The target is a PilT protein domain protein from Sphingobacteriaceae.

Target sequence: MDSKVFLDANFLLDFLLKRKGYDIAFQLLSLAQKRKIKAFTNPSIIQTISFYLQKNFDPTISKVLLLELLKILTIVETDQETILNALNSPIKDIEDAIHYYTVLKHQLDYLITNDIDFLKLDSSLISIKTPTDFLKLFQD

Starting minibinder sequence: DKEKKKKMKKIAKKFKKILKKARKRRSDDDDDDDDDDDHDSNIFLIYALQEAYDDARKEFDHDELKKLLKKIQ

Predicted complex (target, then binder):
């Protein structure tokens, strides 16, 4: 019942900047706020979304958006061992590899992405789903 | 000109109100009576800021709003 779900920068930006995919992102984050799932992200993703938020808002509003979001999300850390494991893996995209191995390290269940290449890494170790496919699978 | 300034003041007041609510929620201790706060939840506070920004963008461009928002802090 308590699925542990990792959310990447593009998913969070779809919600924060009301981009394409906003409604699905809203639904998924509502599940996390209701504690139906446990949602996670990491510090590098926070830095990335902060950069784009500040392009659209001033720092004061950007900080409030992030503070409220972090009441819904939990931060997981990526240590040196995890980065070294990622870099030694066959996954070609370094950022994807690091996120993949962060999810493994923290024993999370799902990684949510719309990235077609990342979706191909779906396996019994980590379920990698689009936000739409996750919502269908989880609600049933 | 004067009508535009009046609209800007209205928008500034709306943002200040939402931001004050967010600051207050960060300072509050846990209360036992929290089931009435649907409109003050984290996701709805984010929604309120997004809607306030979208409404303001109907009247003012990005640069005008950035300048306004810098003054609010």
């Amino acid at each position: 019942m308590d699925s542990k779900v990792f959310l990447d920068a593009n998913f969070l930006l779809d919600f924060l900047l009301k981009r394409k995919g906003y409604d699905i992102a809203f639904q998924l984050l509502s599940l996390a706020q209701k504690r139906k799932i446990k949602a996670f992200t990491n510090p590098s993703i926070i830095q990335t979304i902060s950069f784009y938020l500040q392009k659209n808002f001033d720092p004061t509003i950007s900080k409030v958006l992030l503070l409220e979001l972090l009441k819904i999300l939990t931060i997981v850390e990526t240590d040196q061992e995890t980065i070294l494991n990622a870099l030694n893996s066959p996954i070609k995209d370094i950022e994807d590899a690091i996120h993949y191995y962060t999810v493994l390290k923290h024993q999370l269940d799902y990684l949510i992405t719309n990235d077609i290449d990342f979706l191909k890494l779906d396996s019994s170790l980590i379920s990698i789903k689009t936000p739409t496919d996750f919502l269908k699978l989880f609600q049933d | 000109d004067k009508e535009k300034k009046k609209k800007m003041k209205k928008i500034a007041k709306k943002f200040k109100k939402i931001l004050k609510k967010a600051r207050k929620r960060r300072s509050d201790d846990d209360d036992d009576d929290d089931d009435d706060d649907d409109h003050d939840s984290n996701i709805f506070l984010i929604y309120a800021l997004q809607e306030a920004y979208d409404d303001a963008r109907k009247e003012f461009d990005h640069d005008e709003l950035k300048k306004l928002l810098k003054k609010i802090q």

Every structure and effect described here is a computed prediction, and none rests on a binding measurement.

The first trial makes the change L49→I in the binder's second helix, and the predicted effect is neutral. Leucine lies against the target's V64 and L65, whereas isoleucine keeps only L65. The position seems to tolerate a differently branched hydrocarbon of the same size, and the starting design remains the baseline.

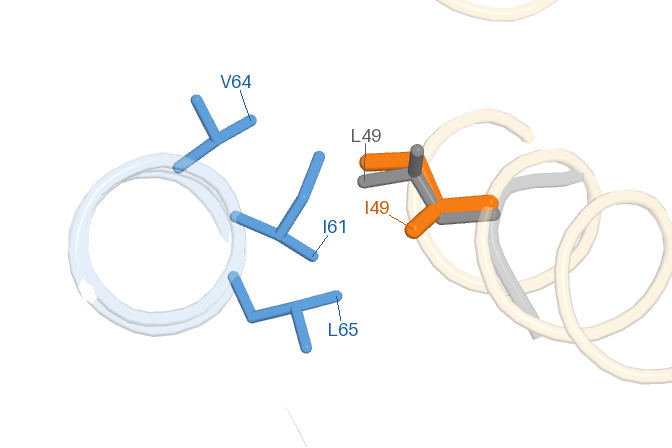
Binder change L49→I beside target I61, V64 and L65, with the old side chain in gray, the new one in orange and target residues in blue. Throughout, dashed lines are the polar contacts of just the one model drawn; only those that persist from model to model count as bonds in the text.

A22→S + L69→F, in the binder's first and third helices, has a strongly positive predicted effect. Alanine only grazes target V64 and E68, while the serine hydroxyl forms a hydrogen bond with E68. Phenylalanine meets target D58 and I61 as leucine did, but offers a broader surface. Either change could account for the gain, which comes despite the loss of hydrogen bonds from binder Q50 to target Y22 and from binder Y53 to the backbone of target N56. Both changes enter the baseline.

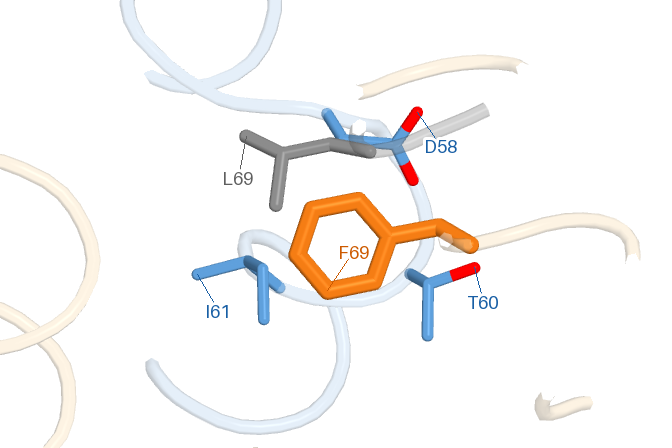
Binder change L69→F with target D58, T60 and I61.

With I43→F + F69→Y, the predicted effect is negative. Binder I43, in the second helix, sits among target F15, F26, L29, S30, Q33 and I72. Phenylalanine reaches the same residues but loses the backbone hydrogen bond to Q33. Tyrosine at 69 adds contact with target F57 and a hydrogen bond to the N56 backbone, yet binder S22 and N42 both lose their bonds to target E68. The larger side chains may shift the binder away from its polar partners, and neither is kept.

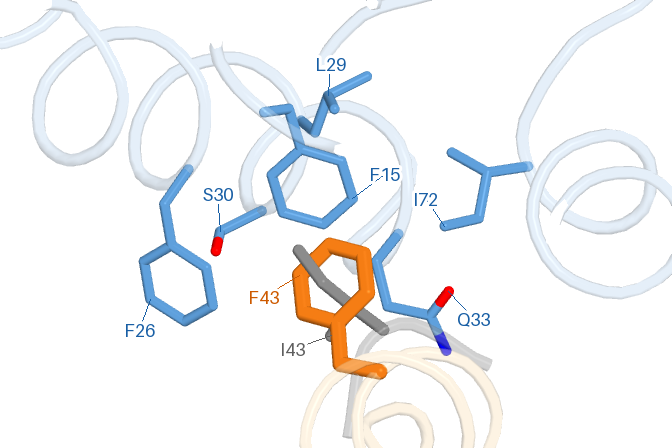
Binder change I43→F among target F15, F26, L29, S30, Q33 and I72.

The next trial, L49→Y + Y53→F, gives a strongly negative predicted effect. In the baseline, these second-helix residues cover target V64 and L65 (from 49) and F57 (from 53), but the variant cannot be placed reliably on the target. Since Y53→F only removes a hydroxyl, the likelier cause is a bulky, polar-tipped ring crowding the leucine's site, although the pairing leaves this unproven.

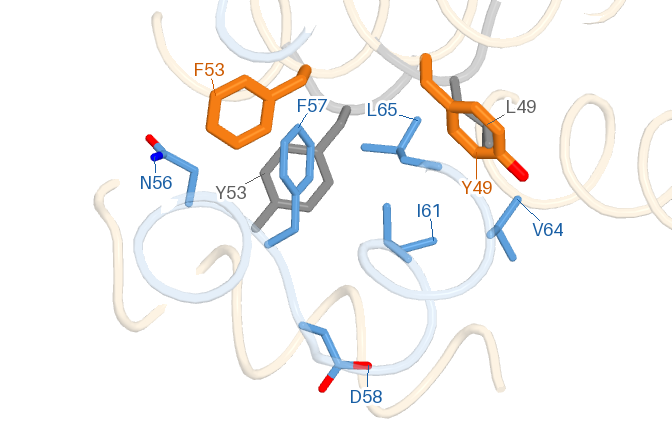
Binder changes L49→Y + Y53→F with target N56, F57, D58, I61, V64 and L65.

For Q50→W, also in the binder's second helix, the predicted effect is negative by a wide margin. Glutamine forms hydrogen bonds with the backbone of target F15 and L16 while resting against K18. Tryptophan touches target L17, K18 and F57 but makes neither bond, and binder I46 loses contact with target L69. Added nonpolar surface appears to be a poor substitute for an amide that satisfies the target's backbone.

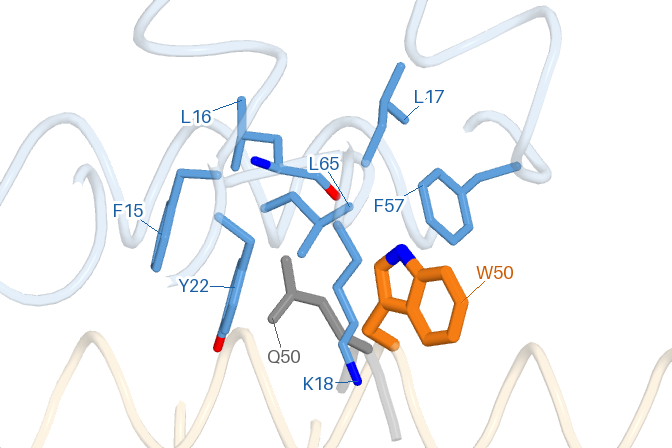
Binder change Q50→W with target F15, L16, L17, K18, Y22, F57 and L65.

L19→D + D54→P has a large negative predicted effect, and no dependable binding arrangement emerges. Binder L19, in the first helix, had covered target V64, and D54, in the second, had formed a salt bridge with target K18. Aspartate would put a charge against a nonpolar residue, while proline removes the salt bridge and tends to disrupt a helix. Either could be enough.

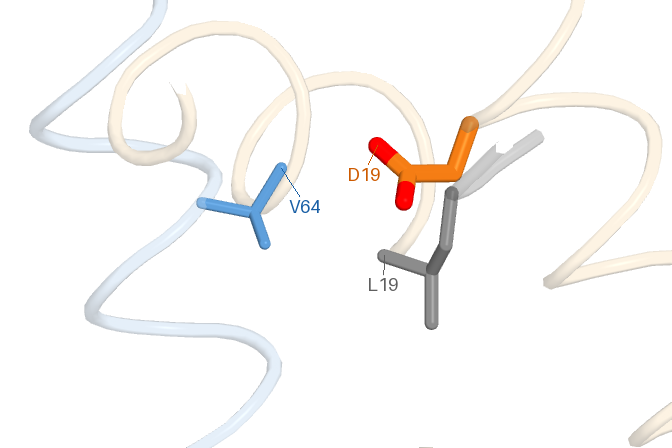
Binder change L19→D near target V64, with the variant laid onto the earlier design's pose.

Shortening two second-helix side chains, I46→V + E51→S, is negative in its predicted effect. Isoleucine contacts target F15, L65, E68 and L69, and valine no longer reaches L69. Glutamate pairs with the positive charge of target K18, which serine scarcely touches. Both lost interactions are plausible costs, and the trial cannot apportion them.

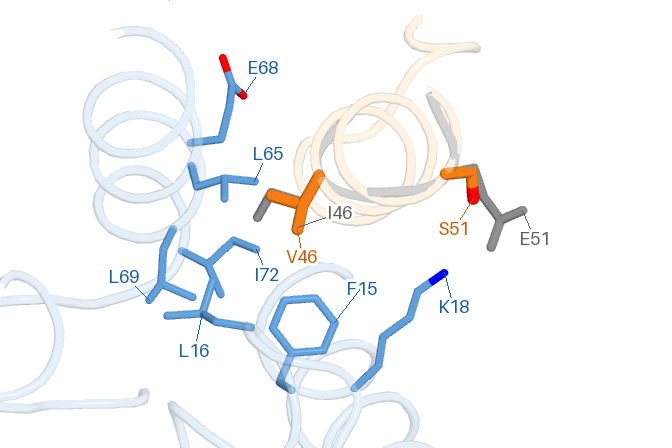
Binder changes I46→V + E51→S with target F15, L16, K18, L65, E68, L69 and I72.

When D32→Y + I43→S is tried, the predicted effect is sharply negative. Position 32 lies in a binder loop and has no lasting target contact as either residue. Serine at 43, however, gives up all of isoleucine's contacts around target F26, L29 and I72, and neighbouring binder N42 loses its hold on target E68 and I72. This points to the emptied hydrophobic pocket as the probable cause.

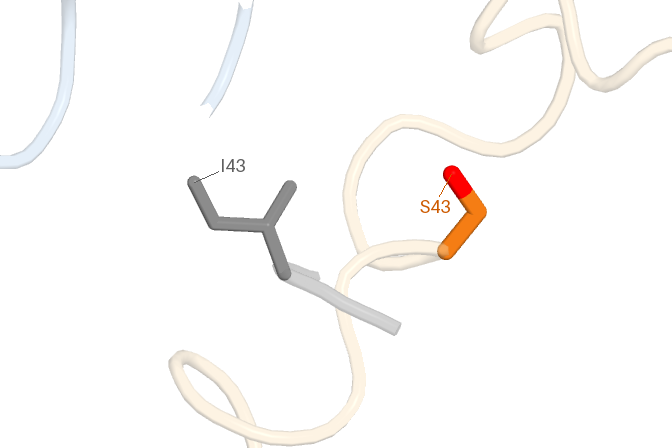
Binder change I43→S, with the old binder laid onto the new pose and no target residue close enough to be drawn.

The predicted effect of R25→D + F69→Y is negative. Arginine in the binder's first helix only brushes target E68 and K71, whereas aspartate brings a like charge close to E68. Tyrosine at 69 keeps target D58 but this time loses I61, and a regained hydrogen bond from binder Y53 to the target N56 backbone does not compensate. Repulsion and poorer packing may both contribute. Tyrosine at 69 has now appeared in two unfavorable pairs, though it has not been tested alone.

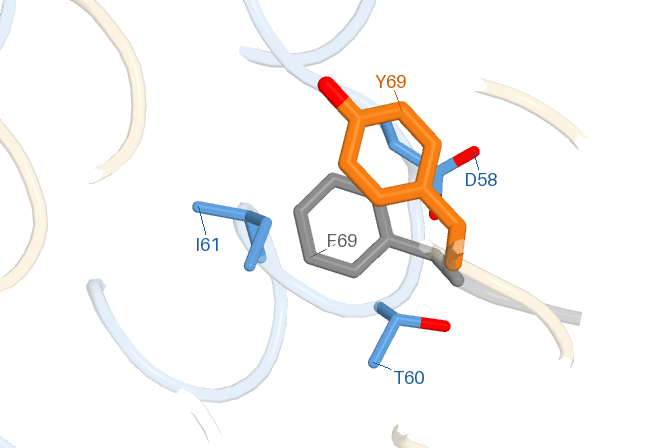
Binder change F69→Y with target D58, T60 and I61.

L19→Q + I46→F produces a strongly negative predicted effect, leaving the binder without a credible position on the target. Glutamine puts a polar group where leucine covered target V64. Phenylalanine must fit the space that isoleucine occupied among target F15, L65, E68 and L69. Lost hydrophobic contact and crowding are both reasonable explanations, but there are no reliable new contacts to decide between them.

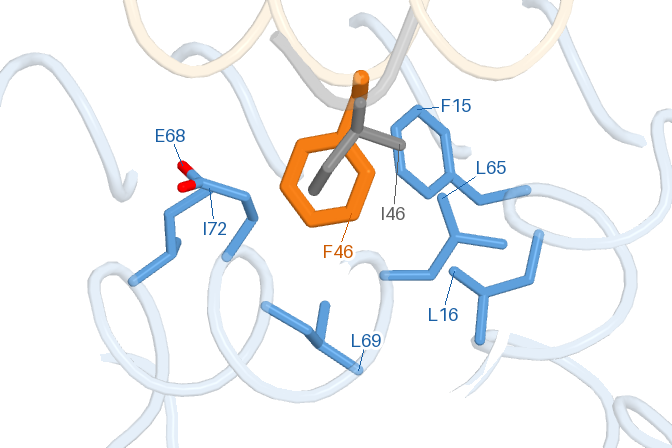
Binder change I46→F with target F15, L16, L65, E68, L69 and I72.

The single change Q50→F has a large negative predicted effect. Like tryptophan, phenylalanine lies against target K18 and F57 and forfeits the hydrogen bonds to the backbone of target F15 and L16. Two different rings, each tested alone, now give the same result, which supports the inference that this position depends on glutamine's hydrogen bonding.

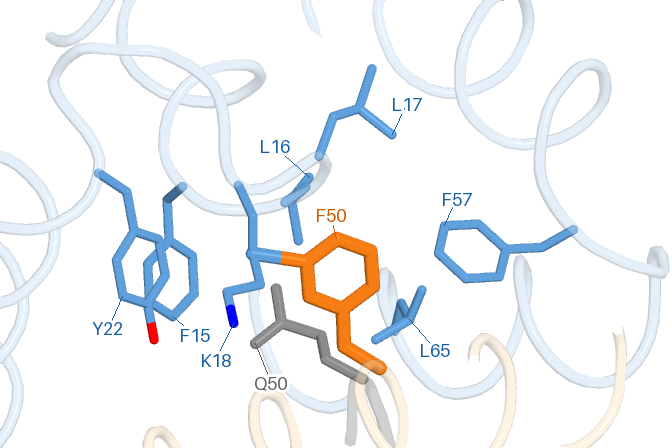
Binder change Q50→F with target F15, L16, L17, K18, Y22, F57 and L65.

For Y53→I + H62→Y, the predicted effect is essentially neutral. Isoleucine preserves tyrosine's contact with target F57 and adds I61. In the binder's third helix, H62 lies at the fringe of target N56 and F57, and its replacement makes no consistent contact. Position 53 apparently does not require an aromatic ring, at least in this combination. The baseline stays as it is.

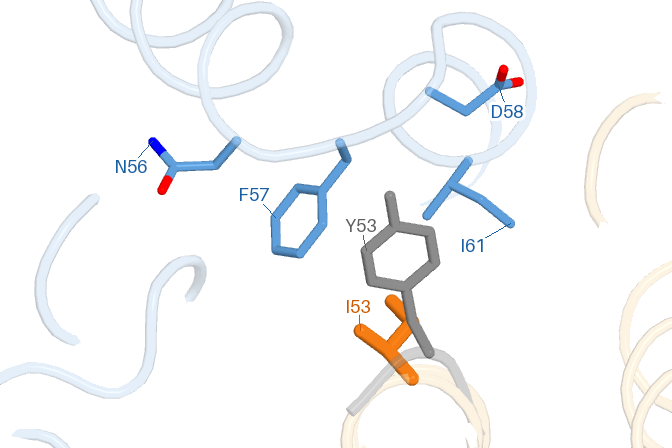
Binder change Y53→I with target N56, F57, D58 and I61.

With I43→L, the predicted effect is positive. Leucine retains isoleucine's contacts with target F15, F26, L29, S30, Q33 and I72, along with the backbone hydrogen bond to Q33, and binder F69 picks up target T60. The nearly identical contacts do little to explain the gain. Leucine may fit the pocket more closely, or its greater preference for helices may steady the start of the second helix. L43 joins the baseline.

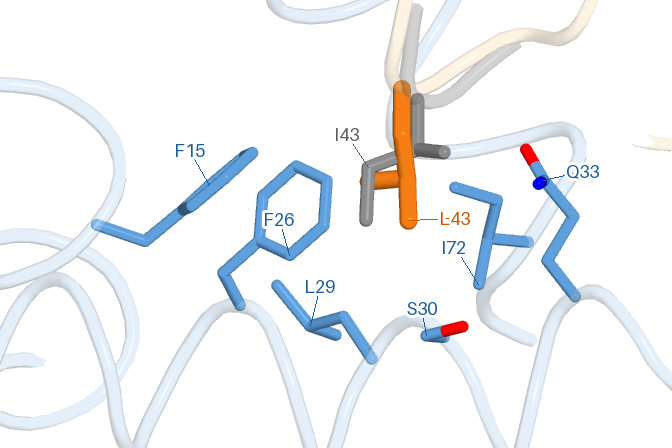
Binder change I43→L among target F15, F26, L29, S30, Q33 and I72.

A strongly negative predicted effect follows from L45→H + I46→N, and the complex no longer has a well-defined arrangement. Binder L45 had rested against target E68, while I46 reached into the largely nonpolar patch around target F15, L65 and L69. Making both residues polar probably removes too much of the second helix's hydrophobic face, though their separate shares are unknown.

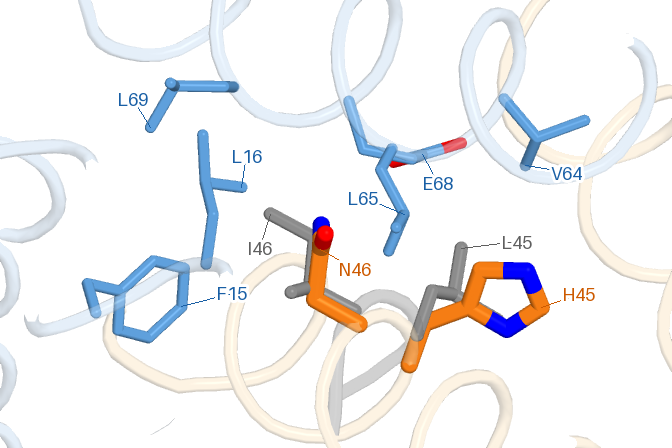
Binder changes L45→H + I46→N with target F15, L16, V64, L65, E68 and L69.

F69→N, made on its own, has a negative predicted effect. Phenylalanine spans target D58, T60 and I61. Asparagine gains a hydrogen bond to D58 but loses the other two residues, and the new bond from binder Y53 to the target N56 backbone does not make up the difference. Nonpolar coverage seems to be worth more here than an added hydrogen bond, consistent with the earlier results for tyrosine.

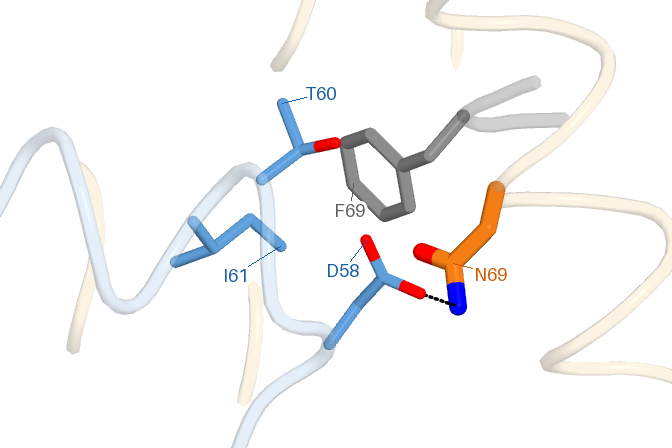
Binder change F69→N with target D58, T60 and I61.

The predicted effect is strongly negative for L19→G + I46→V, which yields no trustworthy placement of the binder. Glycine removes the side chain that covered target V64 and may loosen the first helix, while valine shortens the reach toward target L69. An earlier variant carrying V46 still had a defined interface, so suspicion falls on G19, although the accompanying change and the baseline both differ.

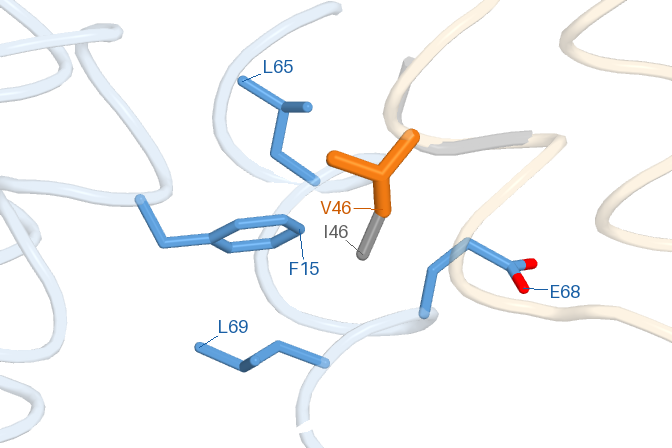
Binder change I46→V with target F15, L65, E68 and L69.

R26→S + N42→S has a positive predicted effect. Binder R26, in the first helix, has no stable target contact in the current baseline, and serine only skims target K71. At the start of the second helix, S42 keeps asparagine's hydrogen bonds to target Q33 (through the backbone) and E68, as well as its contact with I72, but leaves K71. Binder S22 also settles against target E68, and Y53 against D58. Smaller side chains may let the helices seat better, and removing arginine may ease repulsion near K71, though binder R25 now approaches that lysine. Neither change can be credited alone, and both are carried forward.

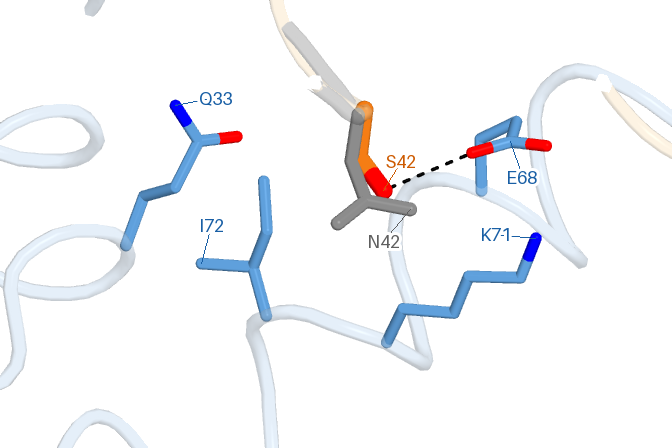
Binder change N42→S with target Q33, E68, K71 and I72.

S41→T, in the loop just before the binder's second helix, has a negligible predicted effect. Serine forms a hydrogen bond with target Q33, whereas threonine simply rests against it, and binder Y53 loses contact with target D58. The hydrogen bond therefore appears replaceable, but the baseline keeps serine.

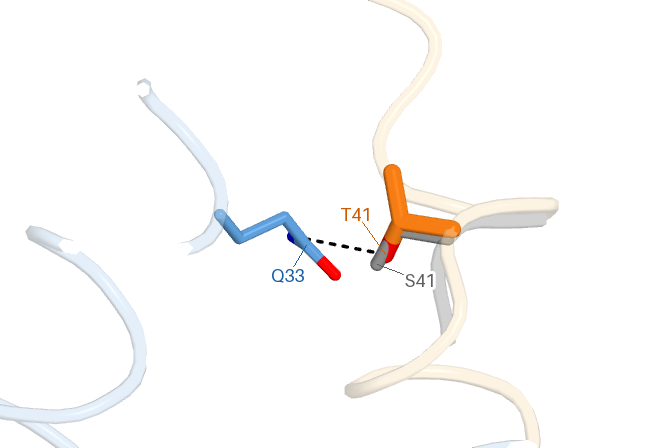
Binder change S41→T beside target Q33.

The predicted effect of K16→R is neutral. Neither side chain at this first-helix position maintains contact with the target, and the positive charge is preserved. Binder S22 loses some packing against target E68 without evident cost, and the change is not adopted.

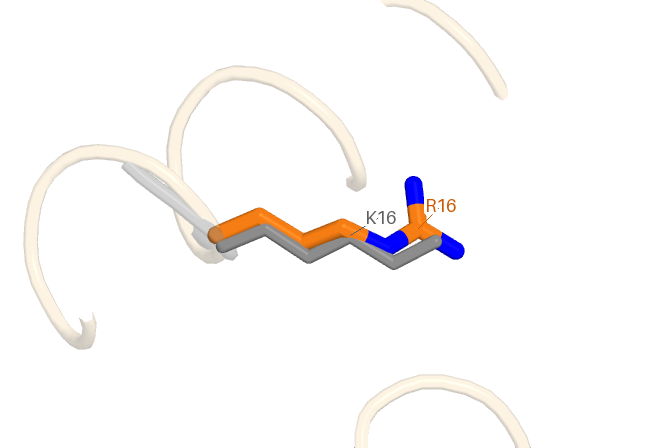
Binder change K16→R, with no target residue close enough to be drawn.

The best design overall carries A22→S + R26→S + N42→S + I43→L + L69→F. Its predicted improvement over the starting design is large, and its interface is modelled with confidence.

Final sequence: DKEKKKKMKKIAKKFKKILKKSRKRSSDDDDDDDDDDDHDSSLFLIYALQEAYDDARKEFDHDELKKLFKKIQ

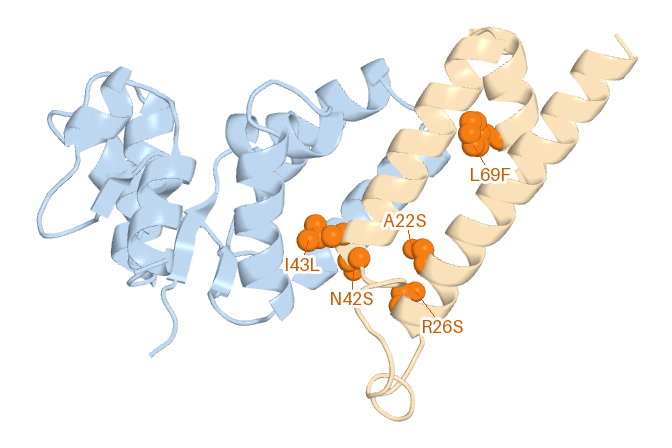
The whole final complex, with the target in pale blue, the binder in pale orange and the side chains that differ from the start as orange spheres.

For this target, the predictions favor a hydrophobic core of medium-sized aliphatic side chains on the binder's second helix. Leucine does best at 43, in the pocket around target F26, L29 and I72. Isoleucine at 46 covers target F15, L65 and L69, and either leucine or isoleucine serves at 49, beside target L65. Along the adjoining surface, the favored residues are leucine at 19 against target V64, tyrosine or possibly isoleucine at 53 against target F57, and phenylalanine at 69 over target D58 and I61.

Around this core, the predictions favor specific polar partners. Glutamine at binder position 50, bonded to the backbone of target F15 and L16, has the clearest support. Serines at 22 and 42 bond to target E68, and glutamate at 51 pairs with target K18, although the evidence for each comes from paired changes.

The clearest things to avoid are a ring at binder position 50 and a small polar residue at 69. Paired changes also argue against tyrosine at 49 or 69, aromatic or small polar residues at 43 and 46, any loss of the leucine at 19, proline at 54, and a negative charge near target E68.